Student: How does a binder cover greasy, aromatic side chains when they sit among lysines and arginines? That is the problem at this site on a PD-(D/E)XK endonuclease-like domain-containing protein from Liberibacter africanus.

The target is: MDLNTTLSKQINTLIDETIPEREPRKYLGASLIGDSCPRKLQYHMTGTPPDQKLSGIISRIFDTGHALEKVAIEWMRQAGFELLTEDETGQQFGFSQGDGAIQGHIDGIITSAPEELNLATPCLWECKTMNNKSWLTTSQQGLVKSKPVYASQIAFYQAYMECYEHPALFMAINKDTSELYFERVPFDGFLAQQLTERAVNIIEDTKVDYSLPRISEDPECFFCRFCEFKRKCWNEQA

The starting 69-residue minibinder is: GHYDLENDDVGTQLLKEILVEASKEYAKKHGATVDEAVAEVVKTLQPQDLQIIKDNPDLLKRVKAEVAQ

Backbone model:
């Protein structure tokens, strides 16, 4: 192992140590409302400590996604779009449900677009970064088939931001090639209603300490193997 | 939220972290070599996990290197 490999490990360790040890927030991020496991959503809502701290690599994946979204806002504005993204204090626009039990923050609202596009405004703007495989699948199959949790997020956001008269504009950045994919996402009122009912049910059950059922009887199934609350969930009575 | 499994990069990294942890535990419990431990843990994977390995051909090499540390 050469000196540069050792230096790289040392600096990675120092950077990883900058990740703050903070109490989990006691709310569910609304972007997750379409997740398959309602008990996992309860753990988010109650601020349950995850089994492990967020790794440095995963933290940086989120950080680079956030940075690319800020760059994407600049690209859209330079191309002639008017975007509402932050309030006067620099905070994202958003919404709160169930006395703060669920909170959502949006990427933006397009208030004006170049006339040649015939894009109806105002409309929700949602931006995701994807690797090349996800980007190709999404661009070829469409958002709903490729990323149903993102489609759920958009429908939920359209409803709660009351920004549903016109289709949302979904933007996907290919983080590997820098290609951009755009899709108009009409408001799915039926999906939004189902997600709202799900949100109310999770909020009400959580208030009375009712644990929604496990998604599987097998802790090694796909849904549970990646769950950050696996130890908490599987150390409880069923 | 904290984890978005729809992001393939996050899912790939989570699988790597699970494989490293499980392989270290197996090696400690059974006195196995790194290669033996990783091979045994891979046998327990679901088809979706195996697909992630196929889509990321250097993943197991990186797992073995990290377990050996």
């Amino acid at each position: 192992m050469d000196l540069n490999t050792t230096l790289s490990k040392q600096i990675n360790t120092l950077i990883d140590e900058t990740i703050p040890e903070r109490e989990p927030r006691k709310y569910l991020g609304a972007s997750l409302i379409g997740d398959s496991c309602p008990r996992k959503l309860q753990y988010h809502m109650t601020g349950t400590p995850p089994d492990q701290k967020l790794s440095g690599i995963i933290s940086r994946i989120f950080d680079t996604g956030h940075a690319l979204e800020k760059v994407a806002i600049e690209w859209m504005r330079q191309a002639g779009f008017e975007l509402l993204t932050e309030d006067e204090t620099g905070q994202q626009f958003g919404f709160s449900q169930g006395d703060g039990a669920i909170q959502g923050h949006i990427d933006g609202i397009i208030t004006s677009a170049p006339e040649e596009l015939n894009l109806a405004t105002p409309c929700l703007w949602e931006c995701k970064t994807m690797n090349n495989k996800s980007w190709l699948t999404t661009s070829q199959q469409g958002l709903v088939k490729s990323k149903p949790v993102y489609a759920s997020q958009i429908a939920f956001y359209q409803a709660y931001m009351e920004c549903y008269e016109h289709p949302a504009l979904f933007m996907a950045i290919n983080k590997d090639t820098s290609e951009l994919y755009f899709e108009r996402v009409p408001f799915d009122g039926f999906l939004a209603q189902q997600l709202t009912e799900r949100a109310v049910n999770i909020i009400e059950d959580t208030k009375v300490d009712y644990s929604l059922p496990r998604i599987s009887e097998d802790p090694e199934c796909f849904f549970c193997r990646f769950c950050e609350f696996k130890r908490k969930c599987w150390n409880e009575q069923a | 939220g904290h984890y978005d499994l729809e992001n393939d990069d996050v899912g790939t990294q989570l699988l790597k972290e699970i494989l490293v942890e499980a392989s270290k535990e197996y090696a400690k419990k059974h006195g196995a070599t790194v290669d033996e431990a990783v091979a045994e843990v891979v046998k327990t994977l679901q088809p979706q996990d195996l697909q992630i390995i196929k889509d990321n051909p250097d993943l197991l090499k990186r797992v073995k290197a990290e377990v050996a540390q």

Tutor: It begins with a mixed surface. Its first helix lays hydrophobic residues against the target's Ile58, Phe62 and Phe226, while its aspartates pair with the target's Lys133, Lys147, Lys175 and Arg225. All structures and binding effects here are computed from modelled interfaces, not measured. Each trial edits the best design so far, the baseline.

Student: Do p.Leu14Pro and p.Asp55Glu make this a weaker binder?

Tutor: Yes, it is predicted to be weaker, so the baseline stays. Leu14, in helix 1, rests against the target's Ile58 and Phe226, whereas proline only grazes Ile58. Glu55, in helix 3, keeps the salt bridge to the target's Lys133 but loses its packing, and the binder shifts position. Proline disrupts helices, making it the likelier culprit.

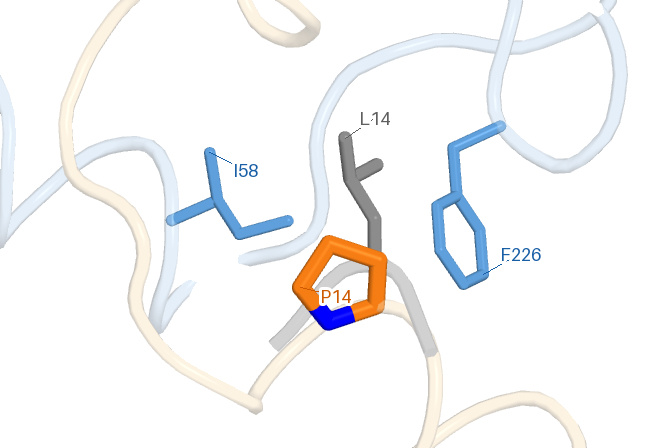
Position 14 with p.Leu14Pro, the old side chain gray, the new one orange, and the target's Ile58 and Phe226 blue. Throughout, dashed lines are the polar contacts of just the one model drawn; the description keeps to bonds found in a majority of the models.

Student: Is the variant with p.Gly11Lys and p.Gln13Glu stronger or weaker?

Tutor: Stronger, in the prediction, and it becomes the baseline. Both edits lie in helix 1. Gly11 hardly reaches the target's Phe226, but lysine lies against it, plausibly using its hydrocarbon stem. Glu13 covers the target's Ile57 and Ile58 as glutamine does. The binder's Glu6 also gains a hydrogen bond to the backbone of the target's Val149.

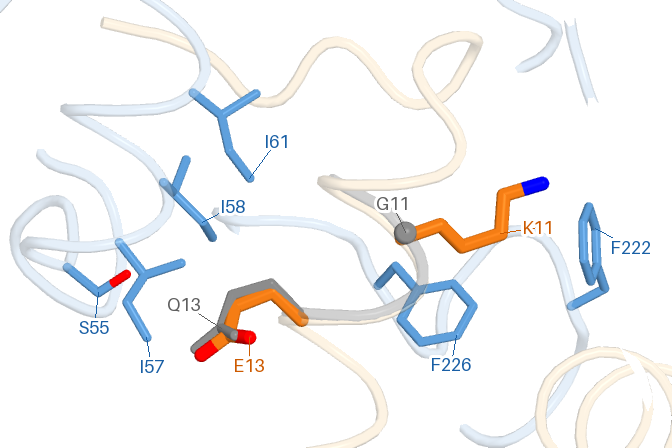
The edits p.Gly11Lys and p.Gln13Glu, with target residues including Ile57, Ile58 and Phe226.

Student: What is the net effect of p.Glu6Ile and p.Val10Trp?

Tutor: A large predicted loss, and neither is kept. Glu6, in the N-terminal loop, meets the target's Lys147, Val149 and Tyr150, while Val10, in helix 1, nestles against its Ile58 and Phe62. The variant has no reliable bound arrangement, so its contacts cannot be read. Tryptophan may be too bulky, or isoleucine may suit the loop poorly.

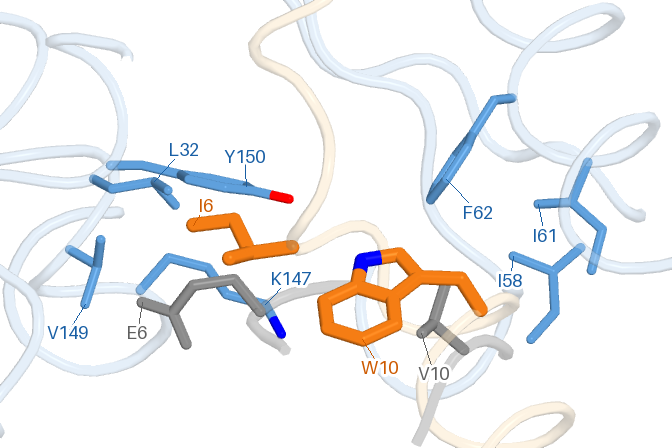
The edits p.Glu6Ile and p.Val10Trp, with target residues including Phe62, Lys147 and Tyr150.

Student: What happens when the binder carries p.Lys11Ala and p.Glu13Gln?

Tutor: Binding probably deteriorates, so the baseline stands. Alanine scarcely touches the target's Phe226, much like the original glycine, while Gln13 keeps the contacts with its Ile57 and Ile58. That points to lost reach at position 11, although position 13 also loses a charge.

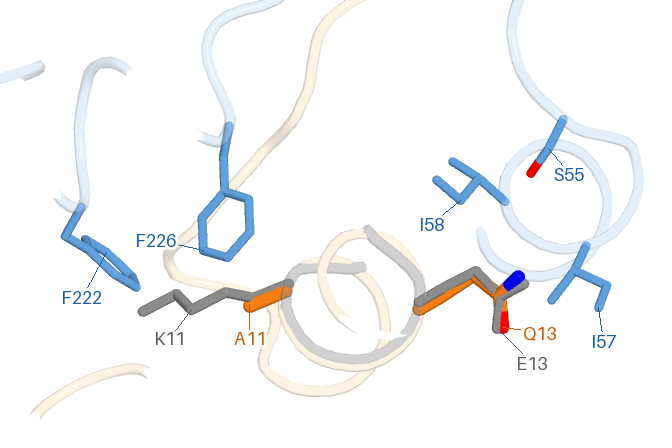
The edits p.Lys11Ala and p.Glu13Gln, with target residues including Ile57, Ile58 and Phe226.

Student: What do p.Leu5Lys and p.Asp9Leu do to binding?

Tutor: They are predicted to weaken it greatly and are dropped. Position 5, in the loop, leaves the target's Phe226 for a salt bridge with its Glu228. In helix 1, Leu9 touches the target's Ile61, Asn131 and Lys175, but cannot make aspartate's hydrogen bond to Asn131 or salt bridge to Lys175. The loop's contacts also rearrange. The new charge pair apparently cannot repay these losses.

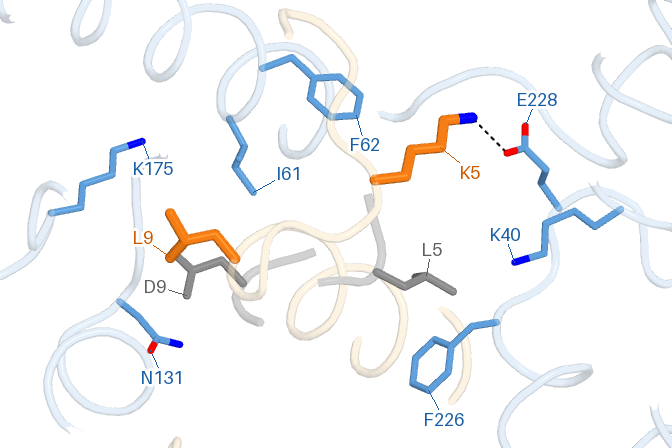
The edits p.Leu5Lys and p.Asp9Leu, with target residues including Asn131, Lys175, Phe226 and Glu228.

Student: Do p.Gly1Ala, p.Asp8Glu and p.Glu17Lys weaken the binder?

Tutor: No, predicted binding is about the same, and so the baseline stays. Residue 1 barely meets the target either way. In helix 1, Glu8 keeps the salt bridge to the target's Lys147 but loses the hydrogen bond to its Ser134. Position 17 switches hydrogen-bond partners from the target's Ser55 to its Gln52, which may explain why a charge reversal is tolerated.

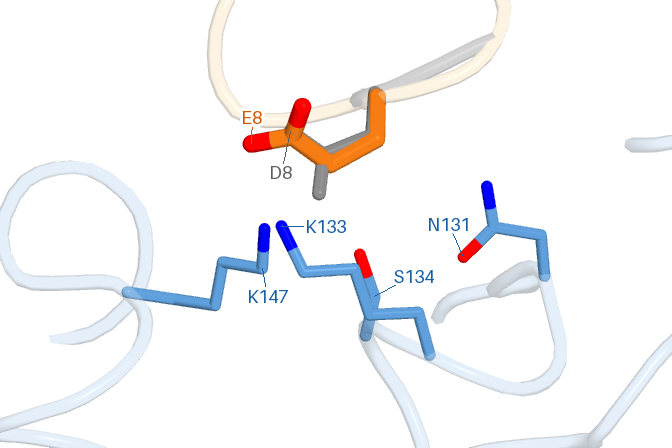
The edit p.Asp8Glu, with target residues including Ser134 and Lys147.

Student: Which better describes the variant with p.Lys11Leu, p.Glu13Gln and p.Lys61Ala, stronger or weaker?

Tutor: Neither; it is modelled as equivalent and is not adopted. Leu11 lies against the target's Phe222 and Phe226, Gln13 keeps the same partners, and the binder's position 61, in helix 4, has no lasting contact either way. Gln13 thus accompanies a loss with Ala11 but not with Leu11, suggesting that nonpolar reach at position 11 matters more than charge.

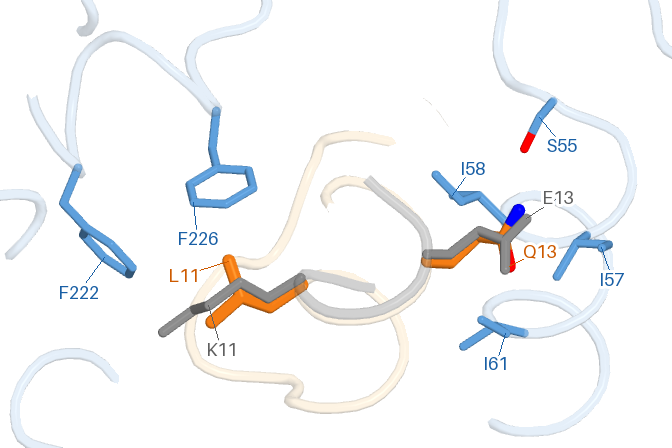
The edits p.Lys11Leu and p.Glu13Gln, with target residues including Ile58, Phe222 and Phe226.

Student: What is the net effect of p.His2Tyr, p.Glu6Asn and p.Asp49Glu?

Tutor: No net effect is predicted, and none is carried forward. In the loop, Tyr2 gives up histidine's hydrogen bond to the target's Arg25 and its packing on Leu32 and His44. Asn6 stays against the target's Val149 and Tyr150 but loses its hydrogen bonds. In helix 3, the longer Glu49 keeps the salt bridge to the target's Arg225 and also reaches Phe222 and Phe226, while the binder's Lys11 slips off Phe226. Gains and losses may cancel.

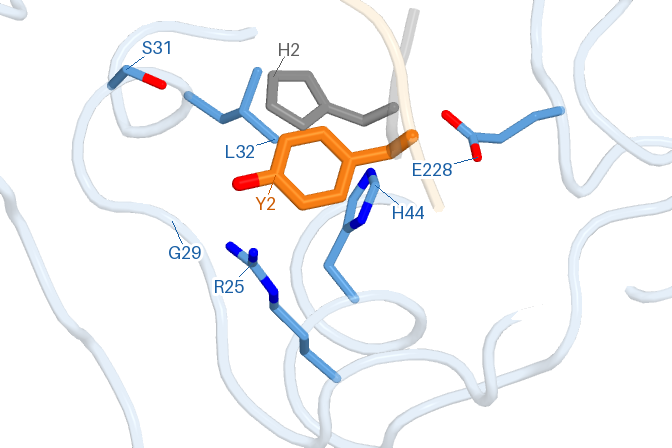
The edit p.His2Tyr, with target residues including Arg25, Leu32 and His44.

Student: What happens to binding with p.Ile18Lys and p.Asp49Glu?

Tutor: It probably stays level, so the baseline holds. Ile18, in helix 1, covers the target's Arg225 and Phe226. Lysine loses that packing and brings positive charge near the target's Lys230. Glu49 again adds contact with Phe226, perhaps offsetting an unfavorable change.

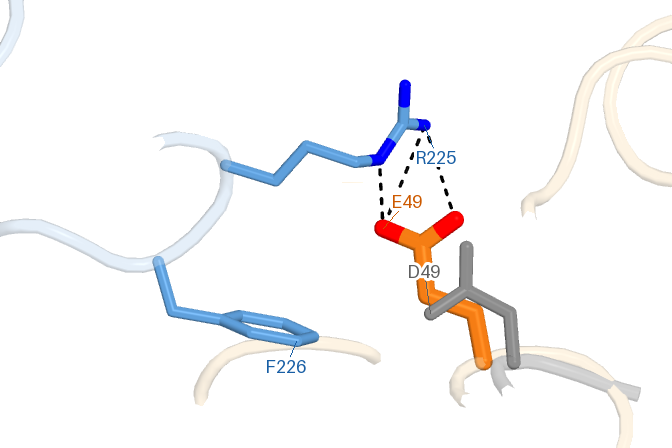
The edit p.Asp49Glu, with the target's Arg225 and Phe226.

Student: What do p.Leu5Phe and p.Asp49Glu do?

Tutor: They strengthen predicted binding, giving a new baseline. Position 5 moves from the target's Phe226 to its Leu54 and Phe62, a nonpolar patch suited to an aromatic ring. The binder's Tyr3 gains contact with the target's Arg22 and Phe62, and Glu49 spans its Phe222, Arg225 and Phe226. Since the earlier variants with Glu49 come out level, Phe5 may make the difference, but neither edit is tested alone.

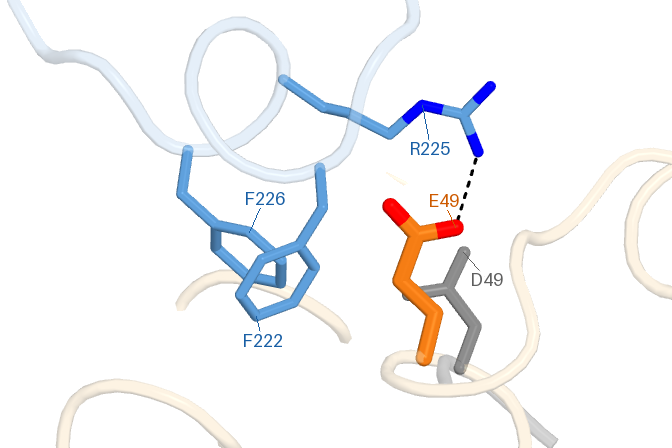
The edit p.Asp49Glu, with the target's Phe222, Arg225 and Phe226.

Student: Do p.Gly1Asp, p.His2Gln and p.Gln46Gly make it a weaker binder?

Tutor: No, a stronger one by prediction, and all three enter the baseline. The first two residues of the previous baseline only brush the target. Now Asp1 forms a salt bridge with the target's Arg25, and Gln2 lies against its His66, with a backbone hydrogen bond to it. Loop residue 46 goes from marginal contact to nothing steady. A better anchored N-terminus is the plausible explanation.

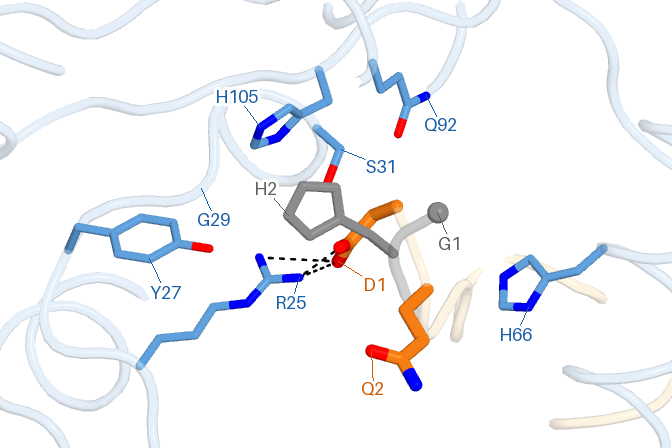
The edits p.Gly1Asp and p.His2Gln, with target residues including Arg25 and His66.

Student: Is the variant with p.Asp1Glu and p.Tyr3Phe stronger or weaker?

Tutor: Neither; computed binding is equivalent, and the baseline remains. Glu1 keeps the salt bridge to the target's Arg25 and adds a hydrogen bond to its Ser31, without evident benefit. Phe3 meets the target's Arg22, Leu54 and Phe62 just as tyrosine does, so the hydroxyl seems dispensable.

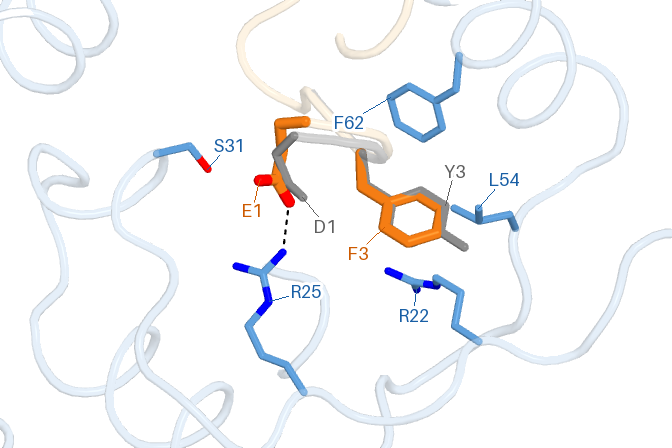
The edits p.Asp1Glu and p.Tyr3Phe, with target residues including Arg22, Arg25, Ser31 and Phe62.

Student: What is the net effect of p.Asn7Phe and p.Leu15Lys?

Tutor: A large loss in predicted binding, so both are discarded. Loop residue 7 goes from glancing contact to lying against the target's Ile61 and Thr129. Lys15, in helix 1, still touches the target's Phe226, but the binder's Leu14 loses that ring, and Gln2 and Glu6 lose contacts too. New bulk, or a charge beside the hydrophobic patch, may unseat the neighbors.

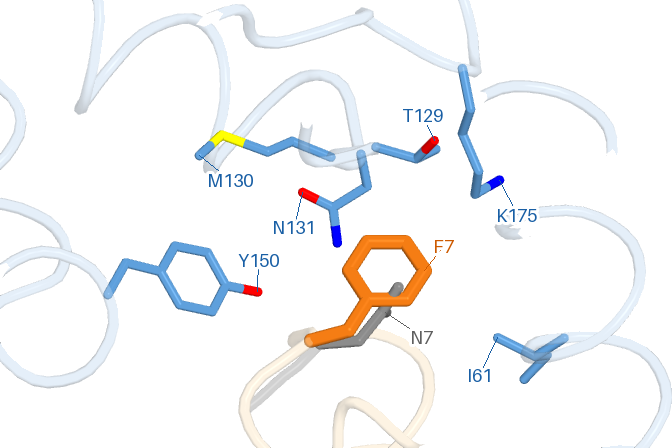
The edit p.Asn7Phe, with target residues including Ile61 and Thr129.

Student: What happens with p.Leu14Phe, p.Gln48Met and p.Ile52Val?

Tutor: Binding probably deteriorates, and the baseline is retained. Phe14 keeps leucine's partners, the target's Ile58 and Phe226. In helix 3, Met48 still meets the target's Phe222, while Val52 loses isoleucine's faint contact. Elsewhere, the binder's Glu21 loses its salt bridge to the target's Arg231, and Glu49 its packing on Arg225 and Phe226. The edited residues' own contacts explain little, though a bulkier residue 14 might disturb the fit.

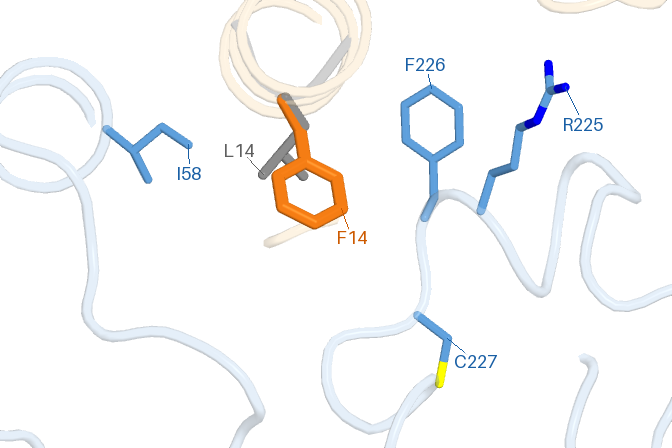
The edit p.Leu14Phe, with target residues including Ile58 and Phe226.

Student: What do p.Asp4Thr and p.Glu13Ala do to binding?

Tutor: They weaken it greatly in the model and are not kept. Loop residue Asp4 rests on the target's Tyr150 and hydrogen-bonds to it, whereas threonine touches its Leu32 instead. Ala13 is too short to cover the target's Ile57 and Ile58. The binder's Gln2 and Tyr3 also lose contacts, suggesting that the loop loosens, but either edit could be responsible.

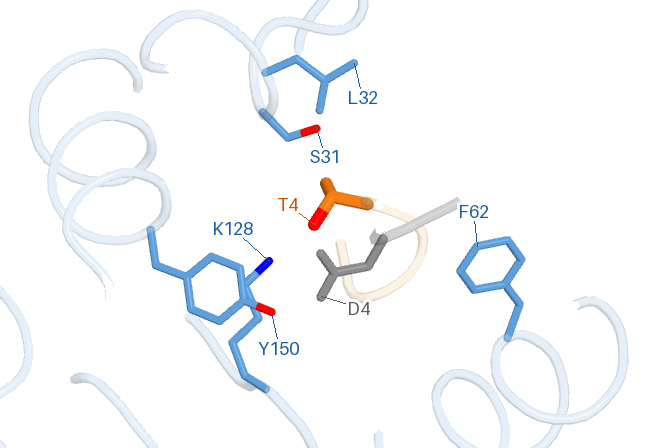
The edit p.Asp4Thr, with target residues including Leu32 and Tyr150.

Student: Do p.Phe5Leu, p.Glu6Leu and p.Leu45His make the binder weaker?

Tutor: Yes, far weaker by prediction, so the baseline stays. Leu5 keeps the target's Phe62 but trades its Leu54 for Glu228. Leu6 no longer places a like charge near the target's Asp35, yet loses the backbone hydrogen bond to Lys147 and the packing on Tyr150. The binder's Gln2 also leaves the target's His66. Loop residue His45 gains a hydrogen bond to the target's Arg225, apparently too little to compensate.

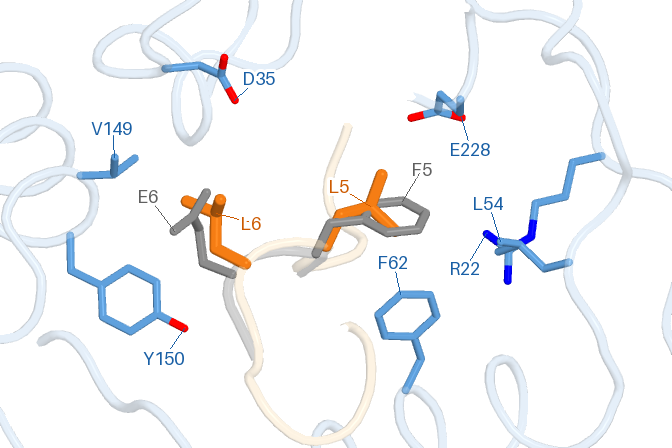
The edits p.Phe5Leu and p.Glu6Leu, with target residues including Leu54, Phe62 and Tyr150.

Student: Which design comes out best?

Tutor: The one carrying p.Gly1Asp, p.His2Gln, p.Leu5Phe, p.Gly11Lys, p.Gln13Glu, p.Gln46Gly and p.Asp49Glu. It is predicted to bind far better than the start, with a confidently modelled interface.

Its sequence is: DQYDFENDDVKTELLKEILVEASKEYAKKHGATVDEAVAEVVKTLGPQELQIIKDNPDLLKRVKAEVAQ

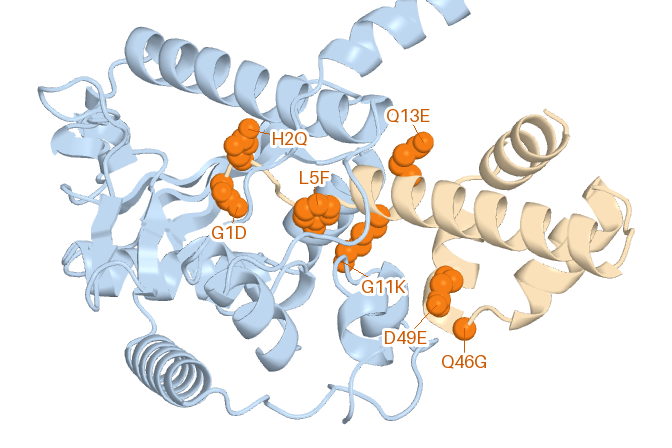
The whole final complex, with the target pale blue, the binder pale orange and side chains that differ from the start as orange spheres.

Student: So what does this target want from a binder?

Tutor: The predictions favor a nonpolar center on helix 1, with Val10, Leu14 and Leu15 against the target's Ile61, Phe62, Ile58 and Phe226. They favor long side chains at binder positions 11 and 13, although Lys11 has no steady contact in the final model. In the loop, they favor aromatic rings at 3 and 5 against the target's Leu54 and Phe62, Gln2 beside its His66, and Asp4 and a polar residue 6 beside its Tyr150. Around these, acidic residues at binder positions 1, 8, 9, 21, 49 and 55 pair with the target's Arg25, Lys147, Lys175, Arg231, Arg225 and Lys133, respectively.

They disfavor variants with proline or phenylalanine at 14, large aromatics at 7 or 10, alanine at 11 or 13, lysine at 5 or 15, threonine at 4, or aliphatic residues at 6 or 9. Because the edits come in groups, each preference is an inference.